# Fitting a nanobody to a strand of an RNA-binding protein

A leucine in a strand of the target offered the starting nanobody both a backbone for hydrogen bonding and a side chain for packing. The target was an RNA-binding protein from Candidatus Woesebacteria, possibly a single domain of it. All structures and outcomes here were computed, and none was measured.

Target sequence: MKELLEYIIAGILGKKDFKVSQEVEGNFIRLLLKVPPEDMGLVIGKGGTTIKAIRNLIRVRATLEKRGASVILQTD

Starting nanobody: QLQLVESGGGLVQAGGSMRLSCAASRNIVIKYWGWHRQAPGKQRELVAKISKDGIYYADSVKGRFTISRDNTKNTVYLQMNSLKVEDTAVYYCAAVTSRYGIRYWGQGTQVTVSS

Predicted complex (target, then binder):
Amino acid sequence: MKELLEYIIAGILGKKDFKVSQEVEGNFIRLLLKVPPEDMGLVIGKGGTTIKAIRNLIRVRATLEKRGASVILQTD
Amino acid sequence: QLQLVESGGGLVQAGGSMRLSCAASRNIVIKYWGWHRQAPGKQRELVAKISKDGIYYADSVKGRFTISRDNTKNTVYLQMNSLKVEDTAVYYCAAVTSRYGIRYWGQGTQVTVSS
């Protein structure tokens, strides 16, 4: 799941200036995405459409791994 | 920008109680609140979390700590009872917004438990 999110964000931003870490809560994984403040708008997208699409893809992958997952955004 | 303002920390003797508060600077819908702590030389750890779906406690604080919230005041609380020296840490509140799922941190408040 972490590697998939890294791949997607690198594709969206066209660079690797971001960090993905994870917090495990039993069978649930929280993926923490740190992006520079100037890139936050690209990740969110108009009306949150981009971040919703990202979360949908991560949820599909999490289901295949028999887990729950969410993506949490942080600027710092 | 959302600011989280913590209060209620300080010095307390072992066996004592303390209540922490954390208020959001704006009236924004919060998906969930968390309390984390960081002891000297350790990583920040989740202590308690509250959302509409339930409450979580770390095993080290179960039965001693109680998380609660007041949505009308955009405030979260941590009641800490039966405090131990090992509870000594900087306590941080966190809030994750409903709209875009962005996590914000408070500045931290020191809790010191003396024997």

Numbering runs sequentially along each chain, without an antibody scheme. In the binder's CDR3 loop, Gly101 and Arg103 formed backbone hydrogen bonds with that leucine, target Leu73, while Ile102 rested against it. Binder Val96 touched target Ile72, and binder Tyr100 lay against target Ile44 and Gly48, with a backbone hydrogen bond to target Arg55. Binder Tyr32 (CDR1) met target Arg30, and binder Lys49 (CDR2) formed a salt bridge with target Glu25.

Each step mutated the baseline, meaning the best binder design so far, and only improvements were carried forward.

## Step 1: G101L/R103A

G101L/R103A made binding more likely, by the model, and became the baseline. Binder Leu101 added packing against target Arg55 and Ile72. Binder Ala103 gave up arginine's contacts with target Glu23, Leu32 and Gln74, but both positions kept their backbone bonds. Elsewhere, binder His36 and Trp105 gained hydrogen bonds to target Glu23 and Gln74, respectively, and binder Tyr56 reached target Glu25. Neither mutation could be credited alone.

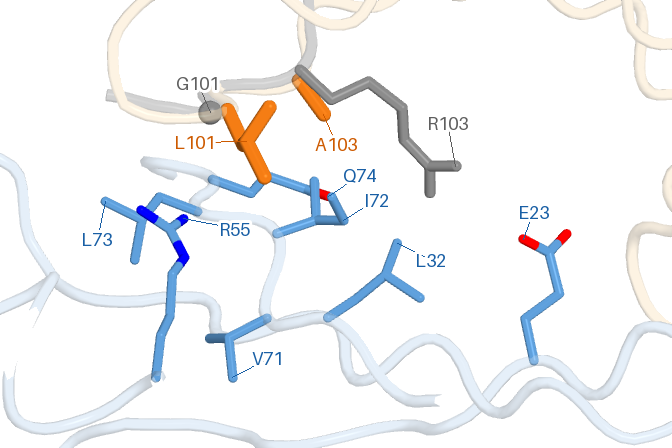
G101L/R103A near target Glu23, Arg55, Ile72 and Leu73, with old side chains gray, new ones orange and target residues blue. Dashes in these pictures mark polar contacts in a single prediction; the description keeps to bonds found in a majority of the models.

## Step 2: V96F/A103Q

With V96F/A103Q, the model found binding far less likely. No reliable complex emerged, so new contacts could not be read. Phenylalanine may have been too bulky where binder Val96 had met target Ile72.

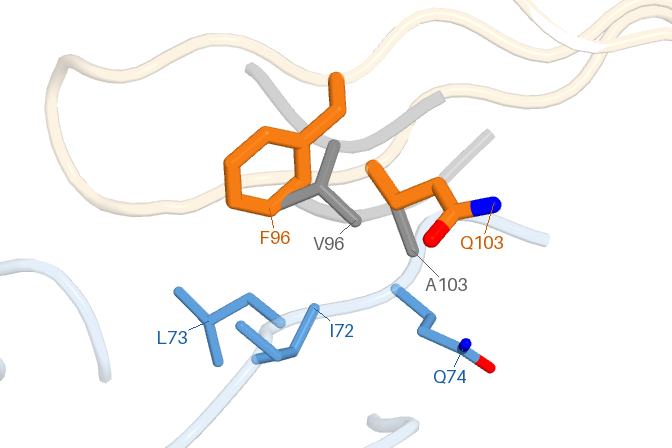
V96F/A103Q beside target Ile72, Leu73 and Gln74.

## Step 3: L101Y/A103D

L101Y/A103D was predicted to be much less likely to bind. Both mutated positions had bonded to the backbone of target Leu73. A larger ring or a new charge might have disturbed that pairing, but the variant's placement was too uncertain to tell.

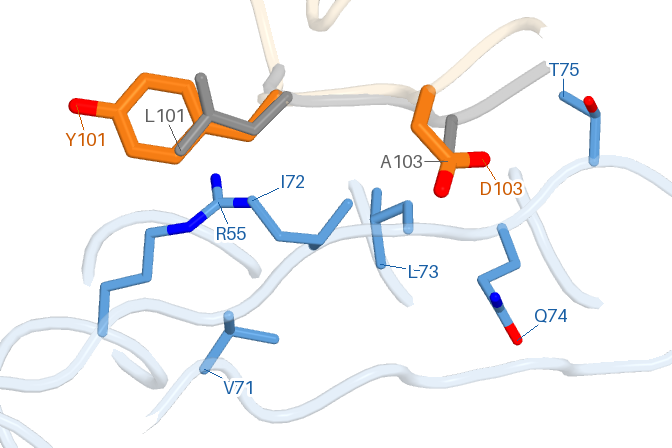
L101Y/A103D near target Arg55, Ile72 and Leu73.

## Step 4: Y32S/A103Q

Y32S/A103Q lowered the modelled likelihood of binding. Binder Ser32, probably too short, lost tyrosine's hydrogen bond and packing with target Arg30. Binder Gln103 gained contact with target Ile72, but the contacts of binder His36, Tyr56 and Trp105 disappeared.

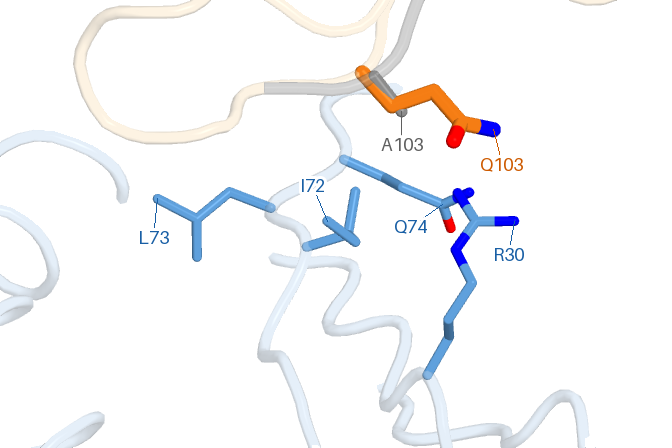
A103Q with target Arg30, Ile72, Leu73 and Gln74.

## Step 5: Y56V/Y100R

The model rated Y56V/Y100R far less likely to bind and could not place it reliably. The mutations removed the binder's rings from target Glu25 and from target Ile44 and Gly48. Arginine may also have been repelled by nearby target Arg55.

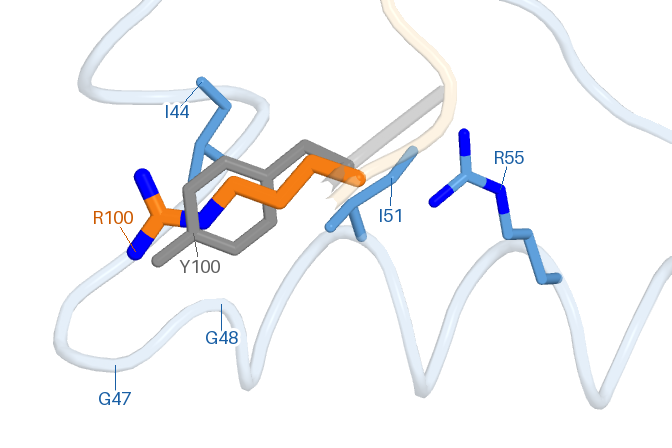
Y100R near target Ile44, Gly48 and Arg55.

## Step 6: Y32R/K49F/V96L

After Y32R/K49F/V96L, binding was less likely in the model. Binder Arg32 lost contact with target Arg30, a like charge, and binder Phe49 could not replace the salt bridge to target Glu25. Binder Leu96 still touched target Ile72 and binder Tyr100 added target Gly47, but binder His36, Tyr56 and Trp105 disengaged. The polar losses plausibly dominated.

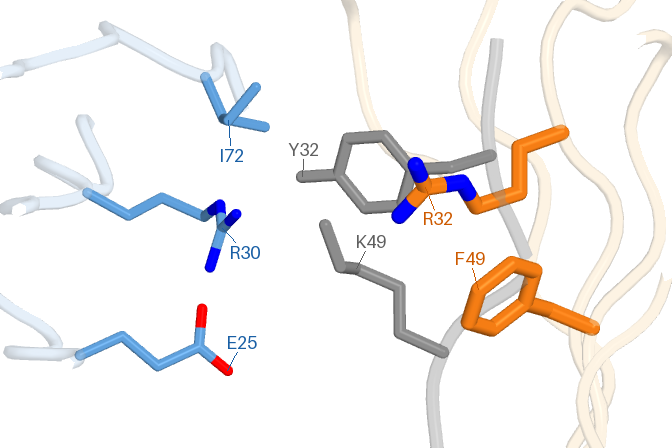
Y32R/K49F with target Glu25, Arg30 and Ile72.

## Step 7: Y32F/Y100R/I102S

Y32F/Y100R/I102S sharply reduced the predicted chance of binding, leaving no dependable structure. Polar side chains replaced those that had covered target Ile44 and Leu73, and binder position 32 lost its hydroxyl near target Arg30. Any of these could have contributed.

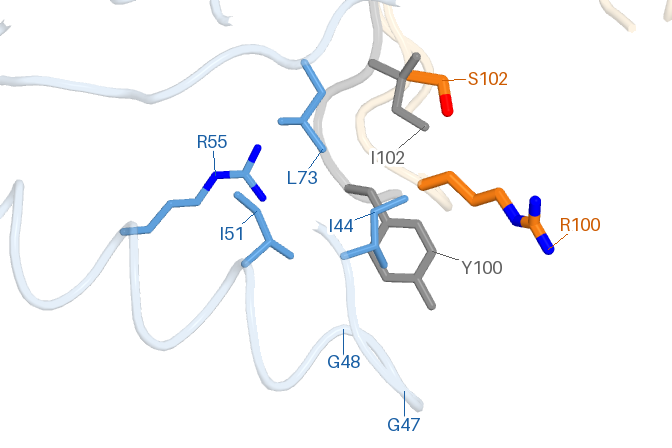
Y100R/I102S laid onto the earlier design's pose, near target Ile44, Arg55 and Leu73.

## Step 8: Y100V/L101V

Y100V/L101V left the nanobody far less likely to bind, by the model, and its position unresolved. Although hydrophobic, the valines may have lacked the reach of binder Tyr100 toward target Ile44 and of binder Leu101 toward target Arg55.

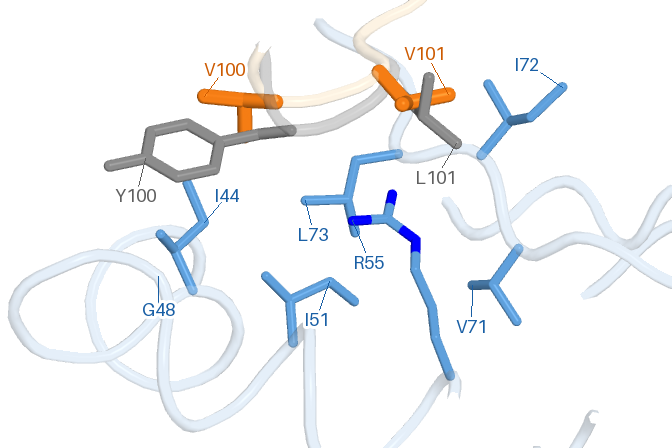
Y100V/L101V beside target Ile44, Arg55 and Ile72.

## Step 9: K49N/I102W

For K49N/I102W, predicted binding became much less likely, and no trustworthy complex was found. Asparagine removed the charge that had paired with target Glu25, while tryptophan may have crowded the space binder Ile102 had filled against target Leu73.

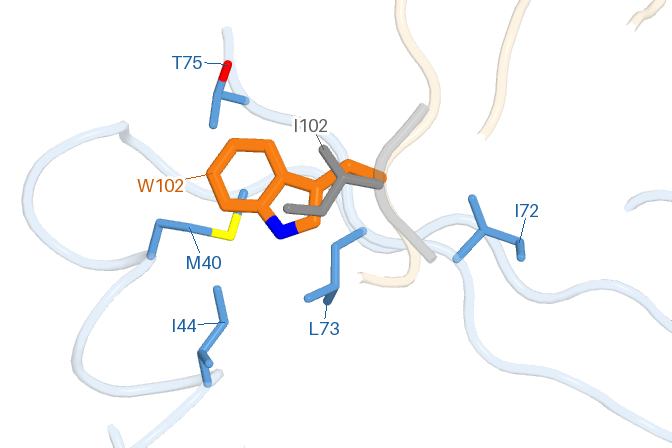
I102W laid onto the earlier design's pose, near target Met40, Ile44 and Leu73.

## Step 10: Y100F/L101D

Y100F/L101D was less likely to bind, according to the model. The contacts did not explain this: both positions kept their partners, and binder Phe100 added target Gly47. One possibility was the cost of stripping water from binder Asp101 beside hydrophobic target Ile72.

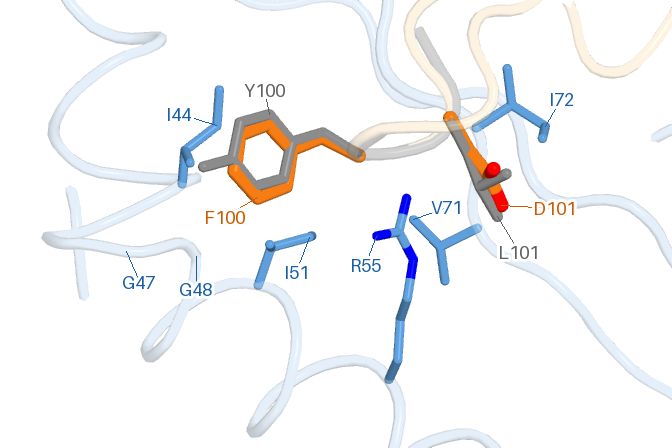
Y100F/L101D near target Ile44, Gly47, Arg55 and Ile72.

## Step 11: Y100S/I102V

The computed likelihood of binding fell steeply with Y100S/I102V. No reliable arrangement was available to inspect, but both side chains had shrunk, presumably leaving less surface to cover target Ile44, Gly48 and Leu73.

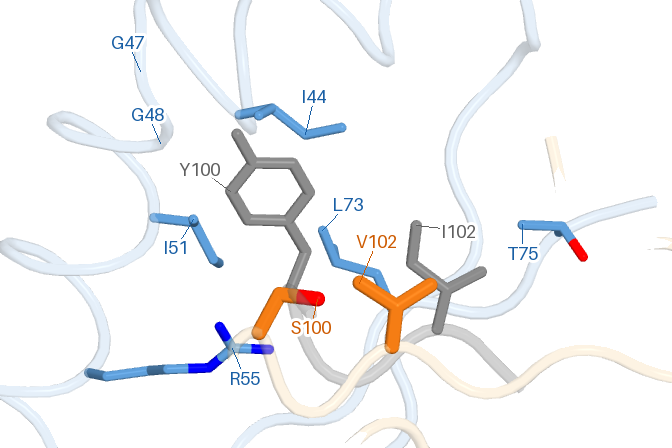
Y100S/I102V beside target Ile44, Gly48 and Leu73.

## Step 12: Y32E/V96I/Y104W

The model judged Y32E/V96I/Y104W more likely to bind, and it became the baseline. Binder Glu32 replaced tyrosine's hydrogen bond and packing with a salt bridge to target Arg30. Binder Ile96 stayed against target Ile72, while binder position 104 had no lasting contact before or after. The contacts of binder His36, Tyr56 and Trp105 vanished, suggesting they were dispensable. Charge pairing was a plausible source of the gain, although it was not isolated.

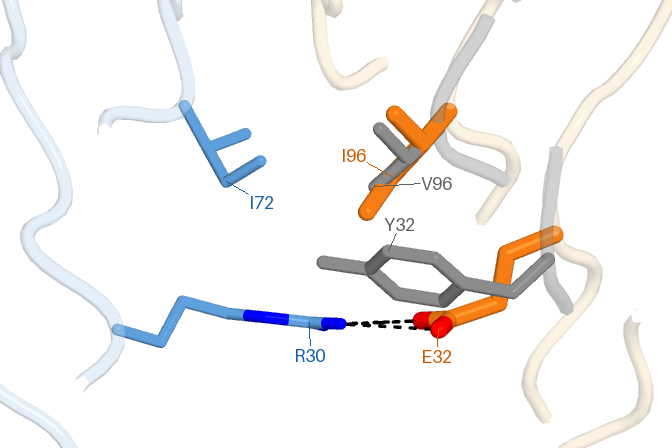
Y32E/V96I with target Arg30 and Ile72.

## Step 13: E32S/Y56E/A103E

E32S/Y56E/A103E made binding far less likely in the model. Binder Ser32 lost the salt bridge to target Arg30, and binder Glu56 brought a like charge close to target Glu25. These costs apparently exceeded any benefit from binder Glu103 touching target Ile72 and hydrogen bonding to target Gln74.

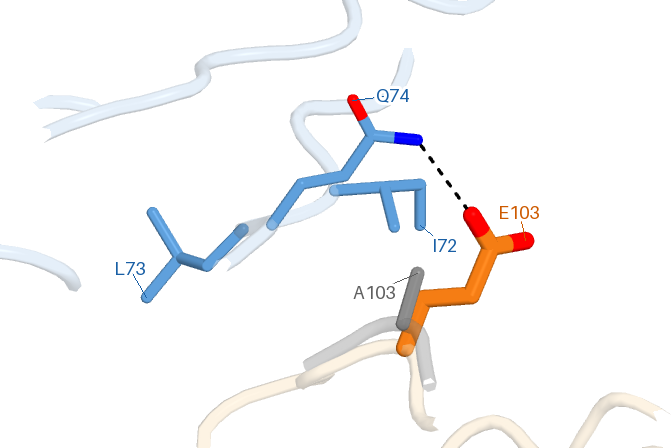
A103E beside target Ile72, Leu73 and Gln74.

## Step 14: I28V/A103V

I28V/A103V raised the predicted likelihood of binding and was kept as the baseline. Binder Val103 preserved the backbone bond to target Leu73 and added packing against target Ile72 and Gln74. Valine's branched side chain generally suits extended strands. Binder position 28, in CDR1, stayed off the interface, making A103V the likelier contributor, though an indirect effect of I28V remained possible.

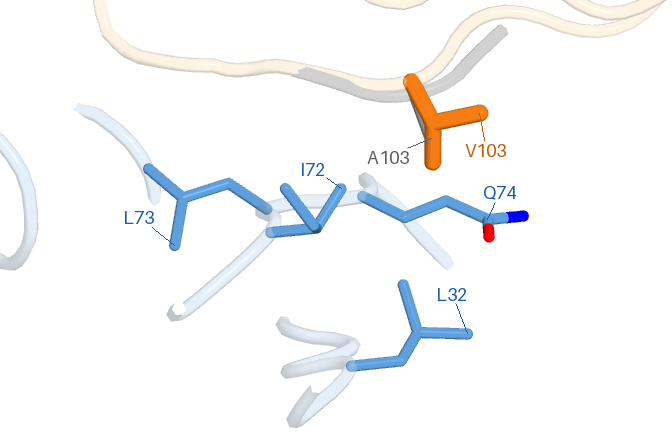
A103V among target Leu32, Ile72, Leu73 and Gln74.

## Step 15: K49N/V103F

By the model, K49N/V103F was far less likely to bind. Binder Phe103 kept valine's partners, whereas binder Asn49 lost the salt bridge to target Glu25. That pointed toward the missing charge, without excluding strain from the larger ring.

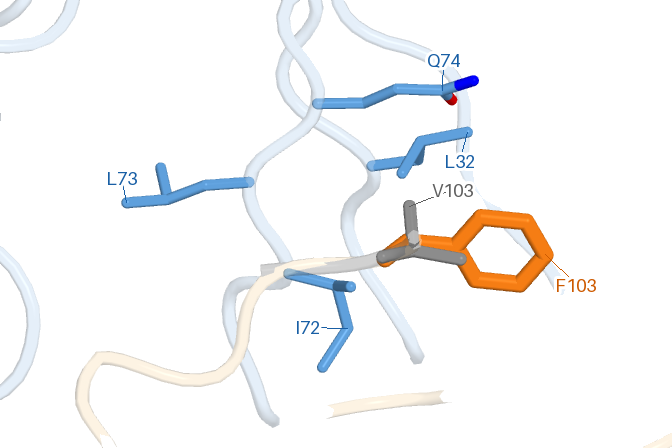
V103F among target Leu32, Ile72, Leu73 and Gln74.

## Step 16: I96F/Y100H/L101F

I96F/Y100H/L101F greatly lowered the modelled chance of binding, and the complex became uncertain. Two rings replacing aliphatic side chains may have crowded target Ile72, while histidine offered target Ile44 a smaller, more polar face than tyrosine had.

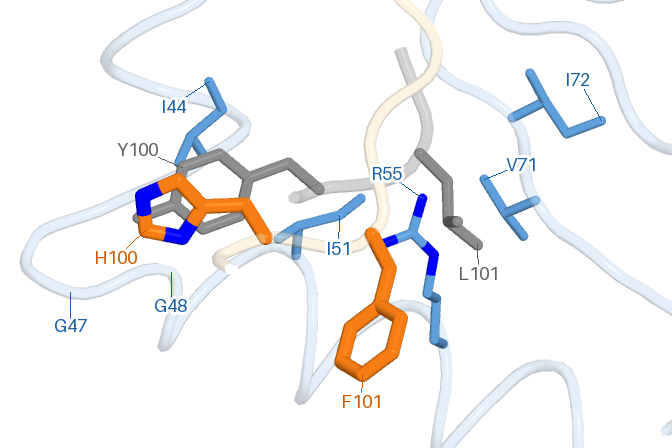
Y100H/L101F near target Ile44, Arg55 and Ile72.

## Step 17: E32Q/K49H/I96D

With E32Q/K49H/I96D, binding was predicted to be far less likely. The model settled on no clear placement. The mutations had replaced the charged partners of target Arg30 and Glu25 and introduced an acid where binder Ile96 had met target Ile72, all plausible costs.

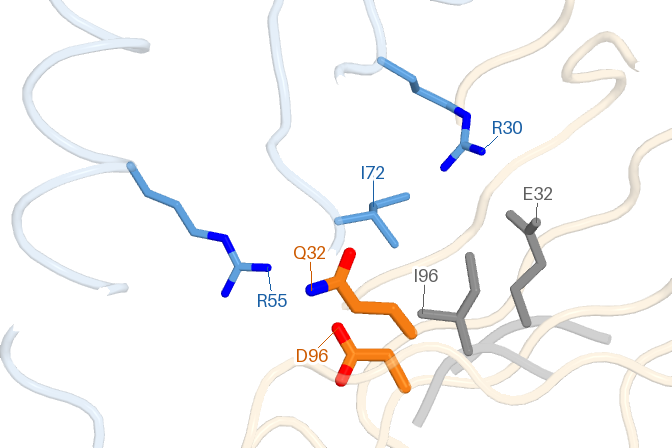
E32Q/I96D with target Arg30, Arg55 and Ile72.

## Step 18: K52S/V103E

K52S/V103E came out less likely to bind in the model. Binder position 52, in CDR2, had no stable contact either way. Binder Glu103 kept its bond to target Leu73 and traded valine's packing for hydrogen bonds to target Gln74 and Thr75, the latter also touched by binder Trp104. The new bonds seemingly did not repay the lost packing.

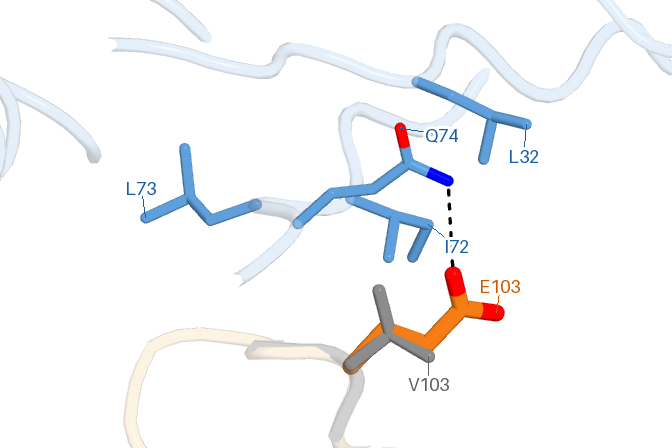
V103E beside target Leu32, Ile72, Leu73 and Gln74.

## What the target wants from a binder

The best design came from step 14 and carried I28V/Y32E/V96I/G101L/R103V/Y104W. By the model, it was far more likely to bind than the starting nanobody, and its interface was predicted with confidence.

Final nanobody: QLQLVESGGGLVQAGGSMRLSCAASRNVVIKEWGWHRQAPGKQRELVAKISKDGIYYADSVKGRFTISRDNTKNTVYLQMNSLKVEDTAVYYCAAITSRYLIVWWGQGTQVTVSS

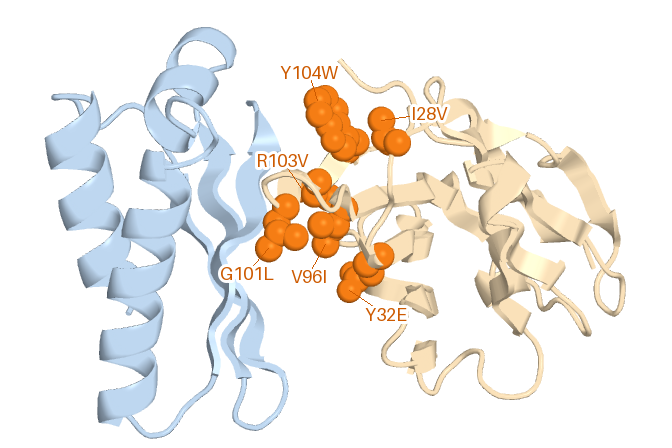
The final complex, with the target pale blue, the binder pale orange and side chains that differ from the start as orange spheres.

The predictions favored a CDR3 paired with the backbone of target Leu73 through binder positions 101 and 103, supported by medium-sized aliphatic side chains. Binder Ile96, Leu101 and Val103 gathered around target Ile72, and binder Ile102 covered target Leu73. Binder Tyr100 supplied a ring against target Ile44, Gly47 and Gly48, contacts that only phenylalanine retained among the replacements tried. Two salt bridges completed the interface: binder Glu32 with target Arg30, and binder Lys49 with target Glu25.

Because mutations came in groups, the warnings are inferences. The predictions disfavored binders with aromatic rings at 96 or 101–103, acids at 96, 101 or 103, small or charged residues at 100, an acid near target Glu25, or either salt bridge removed.